The target is a GntR family transcriptional regulator from Actinomycetes: MSEEQSTAGAAEPGDVAAEAVADRLRDRISRGELPPGLPLRDAALAAELGVSRNTLREAVRLLVHEGLAVHRLYKGAAVKRLDVGDVHDIYAARRCFELRAVEESVYASEEALAALEERISAQEAAARAGRWNEVSTWSLDFHRAVVRLLGSRRLDRFFDTIVAQLRLAFAEVPRQPEFQMQWVPRDREVCDLLRTGRRAEAADALRRYLDDSERAVVDMVRAAAARRET

The starting design is an 88-residue helical minibinder: MSARERLDRAYAELSEAFDEAMRNPGDPELLRRFRRVARAHSEEEIASFIRRSFDSRRDRRAYFDFYQRSGGNAVAVADYILERERRR

Predicted starting complex, target first:
């Protein structure tokens, strides 16, 4: 005899509820609210999100399949820590999506191009206010908006996972305002070039940006791994 | 003048000439005016006009790809846009 009748707090059944919860957790990862290594405790998170423990468990399984969480024997799930190979894979995807989006920007709607400015303005405001976690979040959202120039909801969803993984890699960095500040004017440059139709120059700037960013993130992940081994 | 202000001005000039030509099909002076306005503008200004004037990504692609295949011939793309839009 089963007692599991739907409860009021977890009325939405099945895959739809779990997918919505996974989207919320992925967004929190991409905003830096769930750092690498954080245990994903079923009861606490389910209570916080207003869902059943079973719905949360299913959502966490989705994150594991996406490479944002890992299941640990006897320890439950935790937010993943990325290694250098993960960073190289992430940047291979970034180059495919972001550089192609620059090529396709000539076909994008004016609304999609205008949305780039909103993100850069918010990033610059956060930088002036010294809110460095917000600077990183707005920078990643700007690069997400670049990918949106491709005009494909499917590519947008795939890139959301890449952004969340980038945020995990960035979370290995000790907070250094100088590190975050270096990218602000470079994001602004790419935005301005895209919005004025200078696609060849935007591609060149973005390609060098991605090369420099990958090197910086690889160095940070290596340093974080070395610190953990001591 | 900023590049953004140049694109806004170009859009206003190109859209005005385009709209007049569309409202008066067969008027050779208005067709000639739209061609002249188009010739006076850069690739970036023509692309901005196309992006802002046509809601369908398919149409924006068709018009800009024609412009590129023509070797950046602004008059040719002006004629092509008018002809295709009149058939709708």
């Amino acid at each position: 005899m089963s007692e599991e009748q739907s409860t009021a707090g977890a009325a939405e059944p099945g895959d739809v509820a779990a997918e919505a919860v996974a989207d919320r957790l992925r967004d929190r990862i991409s905003r830096g609210e769930l750092p690498p290594g954080l245990p994903l405790r079923d009861a606490a998170l389910a209570a916080e999100l207003g869902v059943s423990r079973n719905t949360l468990r299913e959502a966490v399984r989705l994150l594991v399949h996406e490479g944002l969480a890992v299941h640990r024997l006897y320890k439950g799930a935790a937010v993943k820590r990325l290694d250098v190979g993960d960073v190289h894979d992430i940047y291979a995807a970034r180059r495919c999506f972001e550089l192609r989006a620059v090529e396709e920007s000539v076909y994008a709607s004016e609304e999609a191009l205008a949305a780039l400015e909103e993100r850069i303005s918010a990033q610059e405001a956060a930088a002036r206010a010294g809110r460095w976690n917000e600077v990183s979040t707005w920078s990643l959202d700007f690069h997400r908006a670049v990918v949106r120039l491709l005009g494909s909801r499917r590519l947008d969803r795939f890139f959301d996972t890449i952004v969340a993984q980038l945020r995990l890699a960035f979370a290995e960095v000790p907070r250094q305002p100088e590190f975050q500040m270096q990218w602000v004017p470079r994001d602004r440059e790419v935005c301005d070039l895209l919005r004025t139709g200078r696609r060849a120059e935007a591609a060149d700037a973005l390609r060098r940006y991605l090369d420099d960013s990958e090197r910086a993130v690889v160095d940070m992940v290596r340093a974080a791994a070395a610190r953990r081994e001591t | 003048m900023s590049a953004r202000e140049r694109l806004d001005r170009a859009y206003a000039e190109l859209s005005e000439a385009f709209d007049e030509a569309m409202r008066n099909p067969g008027d050779p002076e208005l067709l000639r005016r739209f061609r002249r306005v188009a010739r006076a503008h850069s690739e970036e200004e023509i692309a901005s006009f196309i992006r802002r004037s046509f809601d369908s990504r398919r149409d924006r692609r068709a018009y800009f790809d024609f412009y590129q295949r023509s070797g950046g011939n602004a008059v040719a793309v002006a004629d092509y846009i008018l002809e295709r839009e009149r058939r709708r």

The site has two neighbouring patches. One includes target residues E104 through E110, along with L113, L149 and L150, and faces the binder's third and fourth helices. The other runs from target R195 to R199 and meets the first and third helices.

All structures and outcomes here are computed, not measured. Each step makes substitutions in the binder and is compared with the reference, the best design so far.

Binder F64, on helix 4, packs against target V106 and Y107. Is F64Y an upgrade or a downgrade? Neither: it is a predicted sideways move, and the reference stays. Tyrosine keeps the packing and adds a hydrogen bond to target R199, while binder R51 loses touch with V106. The gain and loss may cancel.

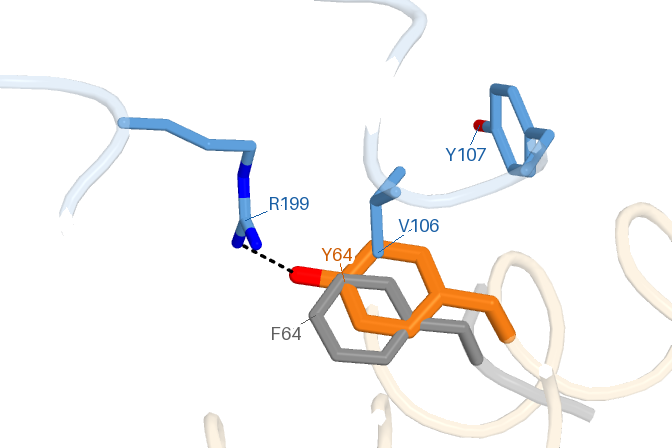
F64Y beside target V106, Y107 and R199, with the old side chain gray, the new one orange and target residues blue. Here and below, any dashes link polar atoms that lie close in one sampled model; a bond that most other predictions lack is treated as absent in the text.

Binder R57, also on helix 4, forms a salt bridge with target E104, packs against Y107 and L150, and hydrogen-bonds to the L149 backbone. Is R57F, paired with F64L, bad news? Yes, predicted binding suffers badly, and no reliable complex emerges. Phenylalanine cannot make arginine's polar bonds and leucine lacks an aromatic ring, so either could be responsible.

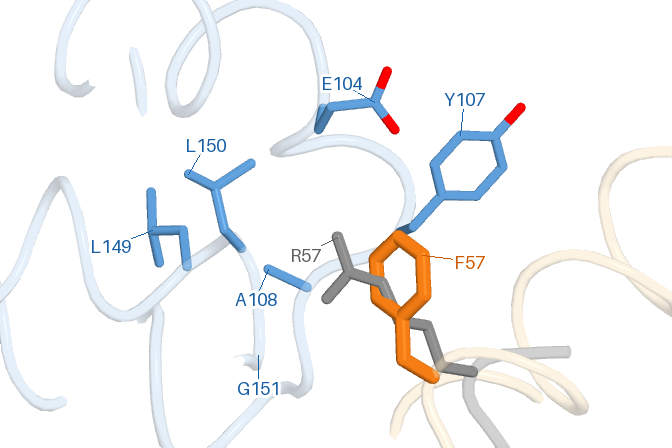
R57F near target E104, Y107, L149 and L150.

On the same helix, binder R60 hydrogen-bonds to the backbone of target Y107 and rests against S109, while Q68 has no consistent partner. How would R60K/Q68K change the interaction? It would weaken it sharply in the prediction, leaving the binder's placement uncertain. Lysine keeps the charge at 60 but may miss the backbone bond, though Q68K could also contribute.

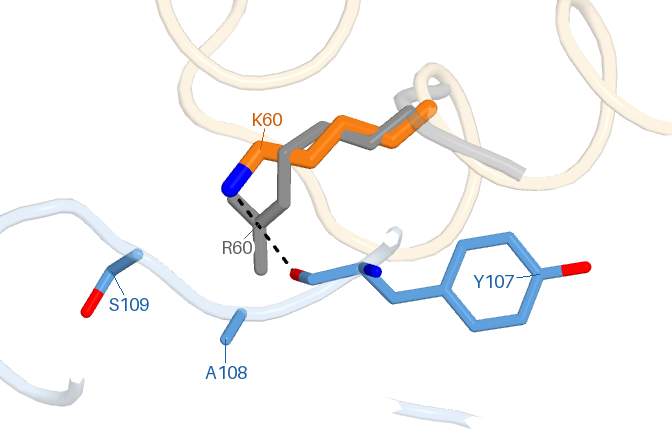
R60K beside target Y107, A108 and S109.

Binder L7, on helix 1, leans on target T196. R61, on helix 4, pairs with target E104 and lies against Y107. Is L7T/R61T an upgrade or a downgrade? A large predicted downgrade, with no dependable pose. Threonine is short and uncharged, so it plausibly gives up packing in one patch and a salt bridge in the other.

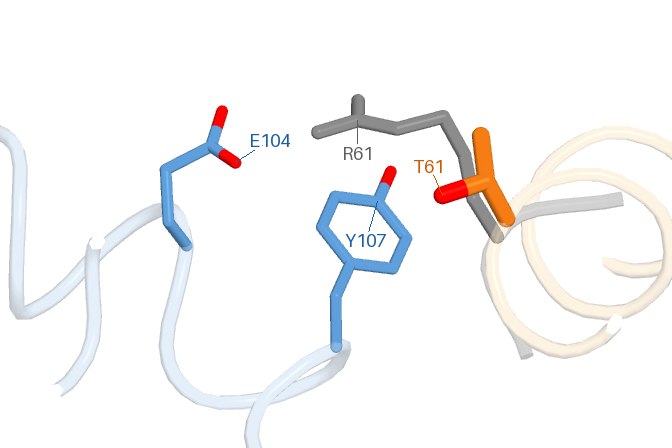
R61T overlaid on the reference pose, with target E104 and Y107.

Is R60Y/R61I, which replaces both of those arginines flanking target Y107, bad news? Yes, modelled binding falls steeply, and the binder finds no clear position. Both positive charges disappear near the acidic E104, which probably costs more than the hydrophobic replacements can return.

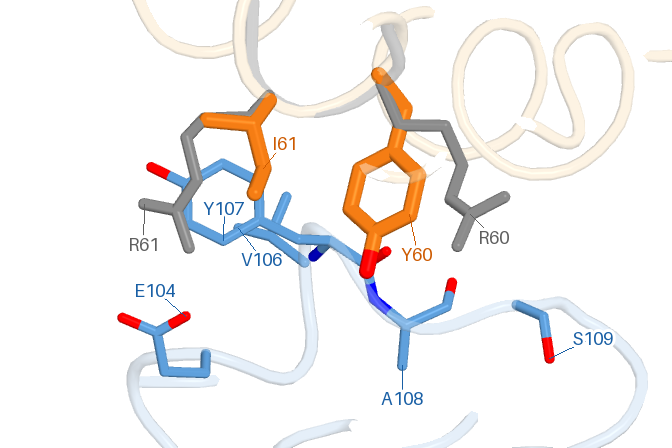
R60Y/R61I overlaid on the reference pose, with target E104, V106, Y107, A108 and S109.

How would R57E/F64M, changing an E104 partner and the ring against V106 and Y107, affect the interaction? It is predicted to weaken it greatly, and the docking becomes unreliable. Glutamate would face the like charge of target E104, a plausible penalty, although methionine's share is unknown.

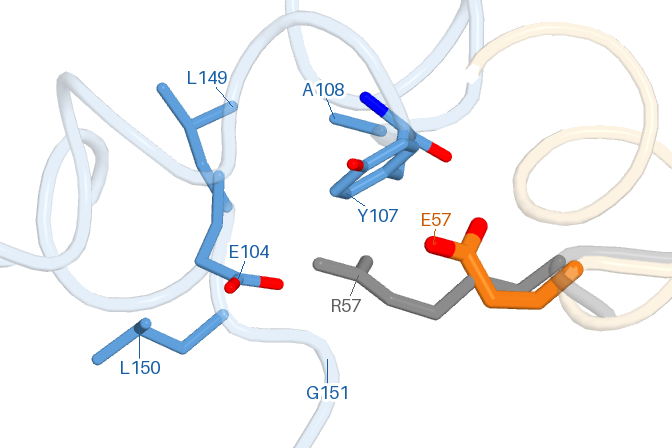
R57E overlaid on the reference pose, near target E104, Y107, L149 and L150.

Binder D65, on helix 4, touches and hydrogen-bonds to target Y107. Combined with a change to L7, the T196 contact, is L7E/D65N an upgrade or a downgrade? A severe downgrade in the prediction, with no trustworthy complex. Asparagine is generally a weaker hydrogen-bond acceptor than aspartate, and glutamate puts charge into a packing position. Either might do the damage.

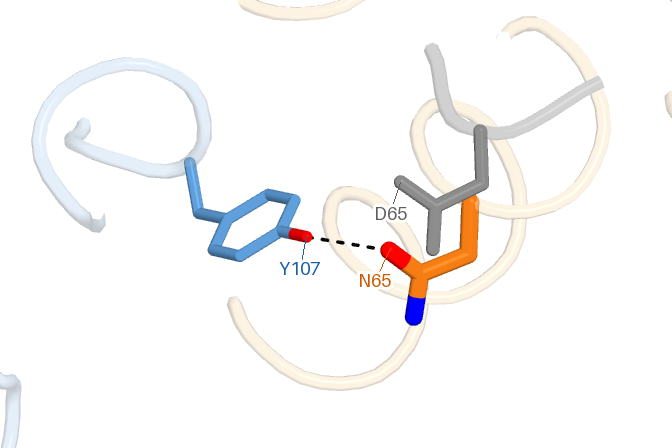
D65N beside target Y107.

Is R57N alone bad news, given that arginine's links to target E104, Y107, L149 and L150? Yes, computed binding drops heavily and the pose is no longer well defined. Here position 57 is isolated. Asparagine is polar but short and neutral, suggesting that this spot needs arginine's reach, charge or both.

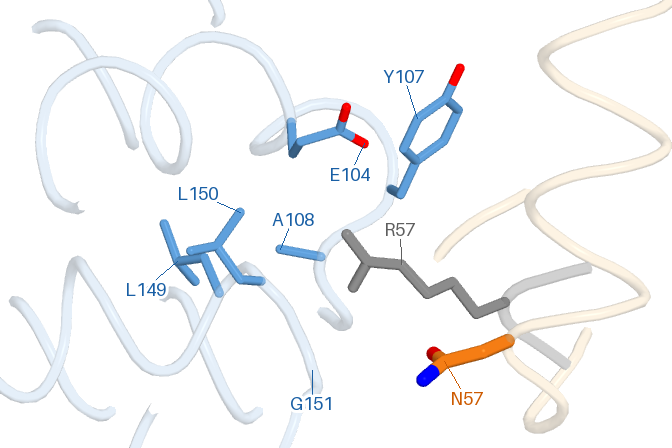
R57N near target E104, Y107, L149 and L150.

Binder D19, on helix 1, makes no lasting target contact. How would D19N change the interaction? It likely wouldn't change predicted binding, so it is not kept. Asparagine also stays clear of the target, which fits the result, and binder R51 merely trades contact with V106 for S109.

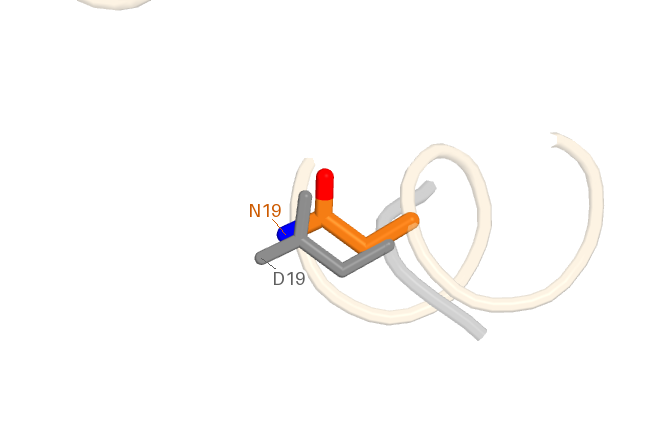
D19N, with no target residue close enough to draw.

Binder A3, on helix 1, sits against target T196, and E43, on helix 3, forms a salt bridge with target R199. Is A3R/E43A an upgrade or a downgrade? A major predicted downgrade, without a credible pose. Arginine may crowd a snug spot and add positive charge near target R195, while alanine cannot make the salt bridge.

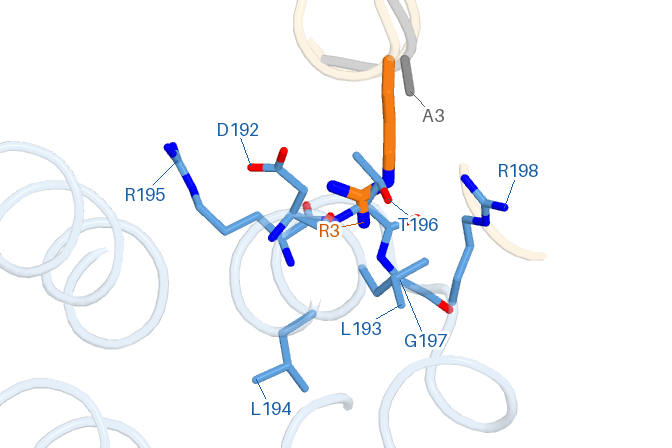
A3R overlaid on the reference pose, near target R195, T196, G197 and R198.

Binder R52, on helix 3, lies against target E110. Is R52Y bad news? Yes, predicted binding is much worse, and the binder has no settled placement. That is a lot for a modest contact, but a positive side chain probably suits this glutamate better than a neutral ring does.

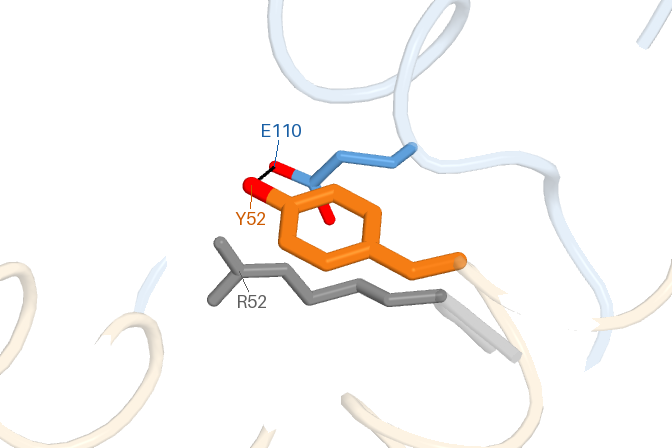
R52Y beside target E110.

Binder R4, on helix 1, sits close to the likewise positive target R195, and R39, on helix 2, has no regular contact. How would R4L/R39E change the interaction? It would strengthen it, according to the prediction, and this variant becomes the reference. L4 packs against R195 and T196, E39 stays out of contact, and binder R52 gains a salt bridge with target E110. Replacing repulsion with packing is an appealing explanation, but R39E may help too.

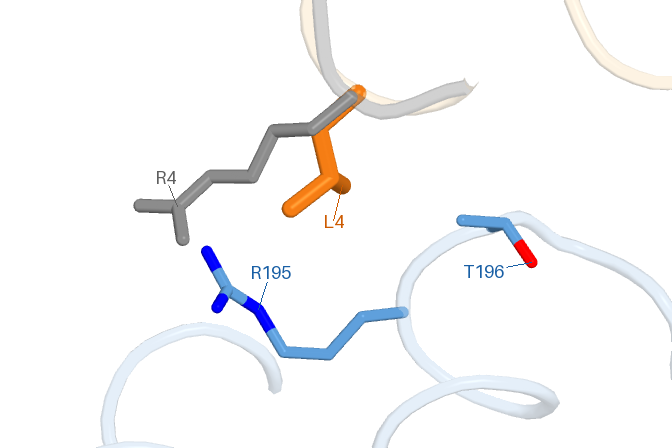
R4L beside target R195 and T196.

Binder E44, on helix 3, rests against target G197. Is E44T an upgrade or a downgrade? A predicted upgrade, carried forward in the new reference. Threonine touches the same glycine, so the contacts don't explain the gain. A compact, neutral side chain may simply sit more comfortably against exposed backbone.

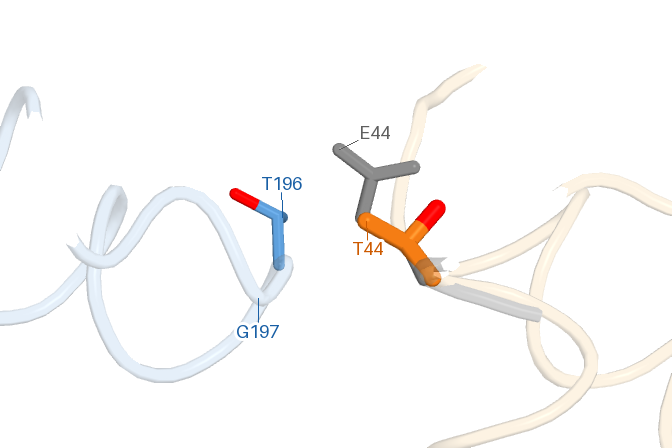
E44T beside target T196 and G197.

Binder R61 and D65 both touch target Y107, with R61 also bridging to E104 and D65 hydrogen-bonding to the tyrosine. Is R61I/D65L bad news? Yes, modelled binding suffers greatly. I61 still packs against Y107 but loses the salt bridge, L65 only grazes the tyrosine, and binder R57 slips off it. Hydrophobic bulk seems a poor replacement for these polar bonds.

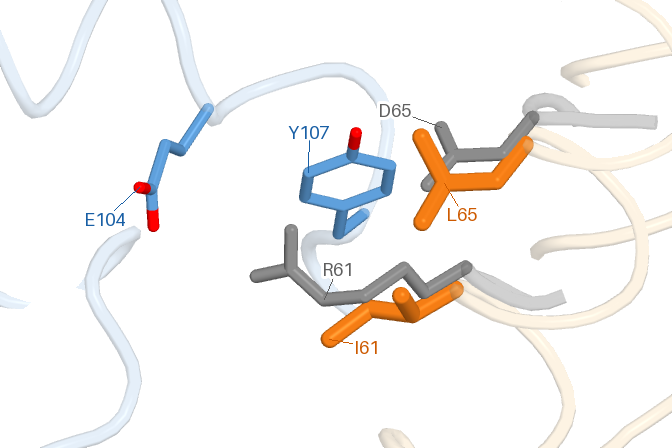
R61I/D65L beside target E104 and Y107.

Binder R51, on helix 3, packs against target V106, A108 and L113 and forms a salt bridge with E110, while T44 touches G197. How would T44L/R51F change the interaction? It would weaken it drastically in the prediction, leaving no convincing pose. Phenylalanine cannot pair with E110, and leucine may be awkward against G197.

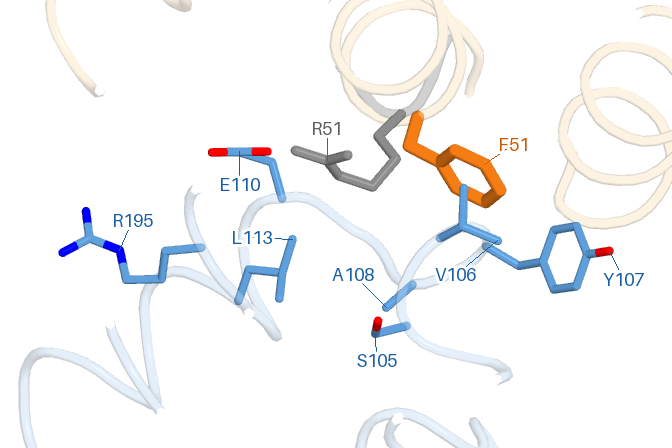
R51F overlaid on the reference pose, near target V106, A108, E110 and L113.

Is R51N/F64M, changing both binder residues that pack against target V106, an upgrade or a downgrade? A large predicted downgrade. N51 hydrogen-bonds to the backbones of V106 and A108, and its own backbone bonds to that of E110. M64 keeps its packing partners, and binder R60 gains contact with A108. These additions apparently cannot replace arginine's salt bridge and packing, though losing the ring at 64 may matter too.

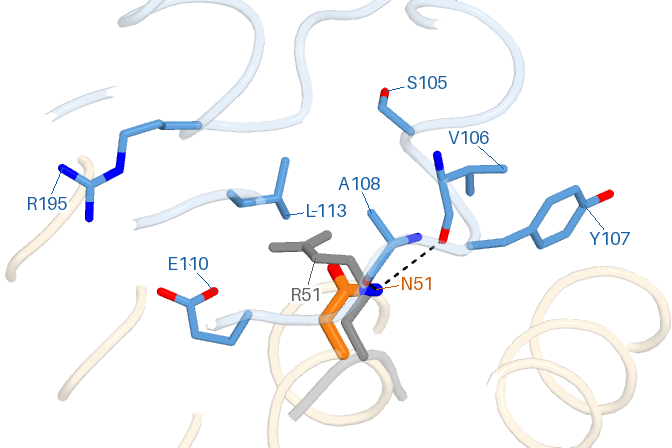
R51N near target V106, A108, E110 and L113.

In the current reference, binder R57 keeps its earlier contacts and also hydrogen-bonds to the backbone of target E104, while F64 still covers V106 and Y107. Is R57K/F64L bad news? Yes, predicted binding falls a long way, with no reliable complex. Lysine preserves the charge but lacks arginine's broad hydrogen-bonding head. With F64L alongside, that remains only a possible cause.

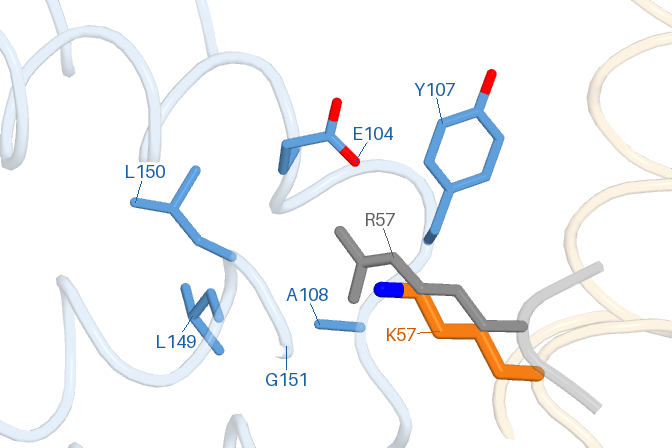
R57K near target E104, Y107, L149 and L150.

The best design overall carries R4L/R39E/E44T. It has a confidently modelled interface and is predicted to bind far better than the start.

Its sequence is: MSALERLDRAYAELSEAFDEAMRNPGDPELLRRFRRVAEAHSETEIASFIRRSFDSRRDRRAYFDFYQRSGGNAVAVADYILERERRR

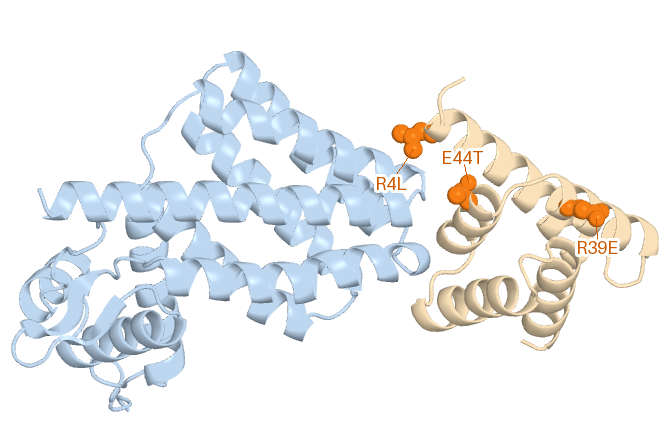
The final complex, with the target pale blue, the binder pale orange and side chains that differ from the start as orange spheres.

Around target E104 and E110, the predictions favor long, positive side chains that both pack and make polar bonds: binder arginines at 51, 52, 57, 60 and 61. The evidence is cleanest for R52 and R57, since the others change only in pairs. Target Y107 sits at the centre of this patch, where the favored designs keep aspartate at binder position 65 and an aromatic ring, phenylalanine or tyrosine, at 64.

Against target R195 to G197, the predictions favor neutral packing: alanine at binder position 3, leucines at 4 and 7, and threonine at 44. The E43 salt bridge with target R199 is absent from the final model, so its importance is unclear. They argue against positive charge beside R195, negative charge facing E104, and trading the interface arginines for shorter or hydrophobic side chains. Even lysine is not a safe stand-in.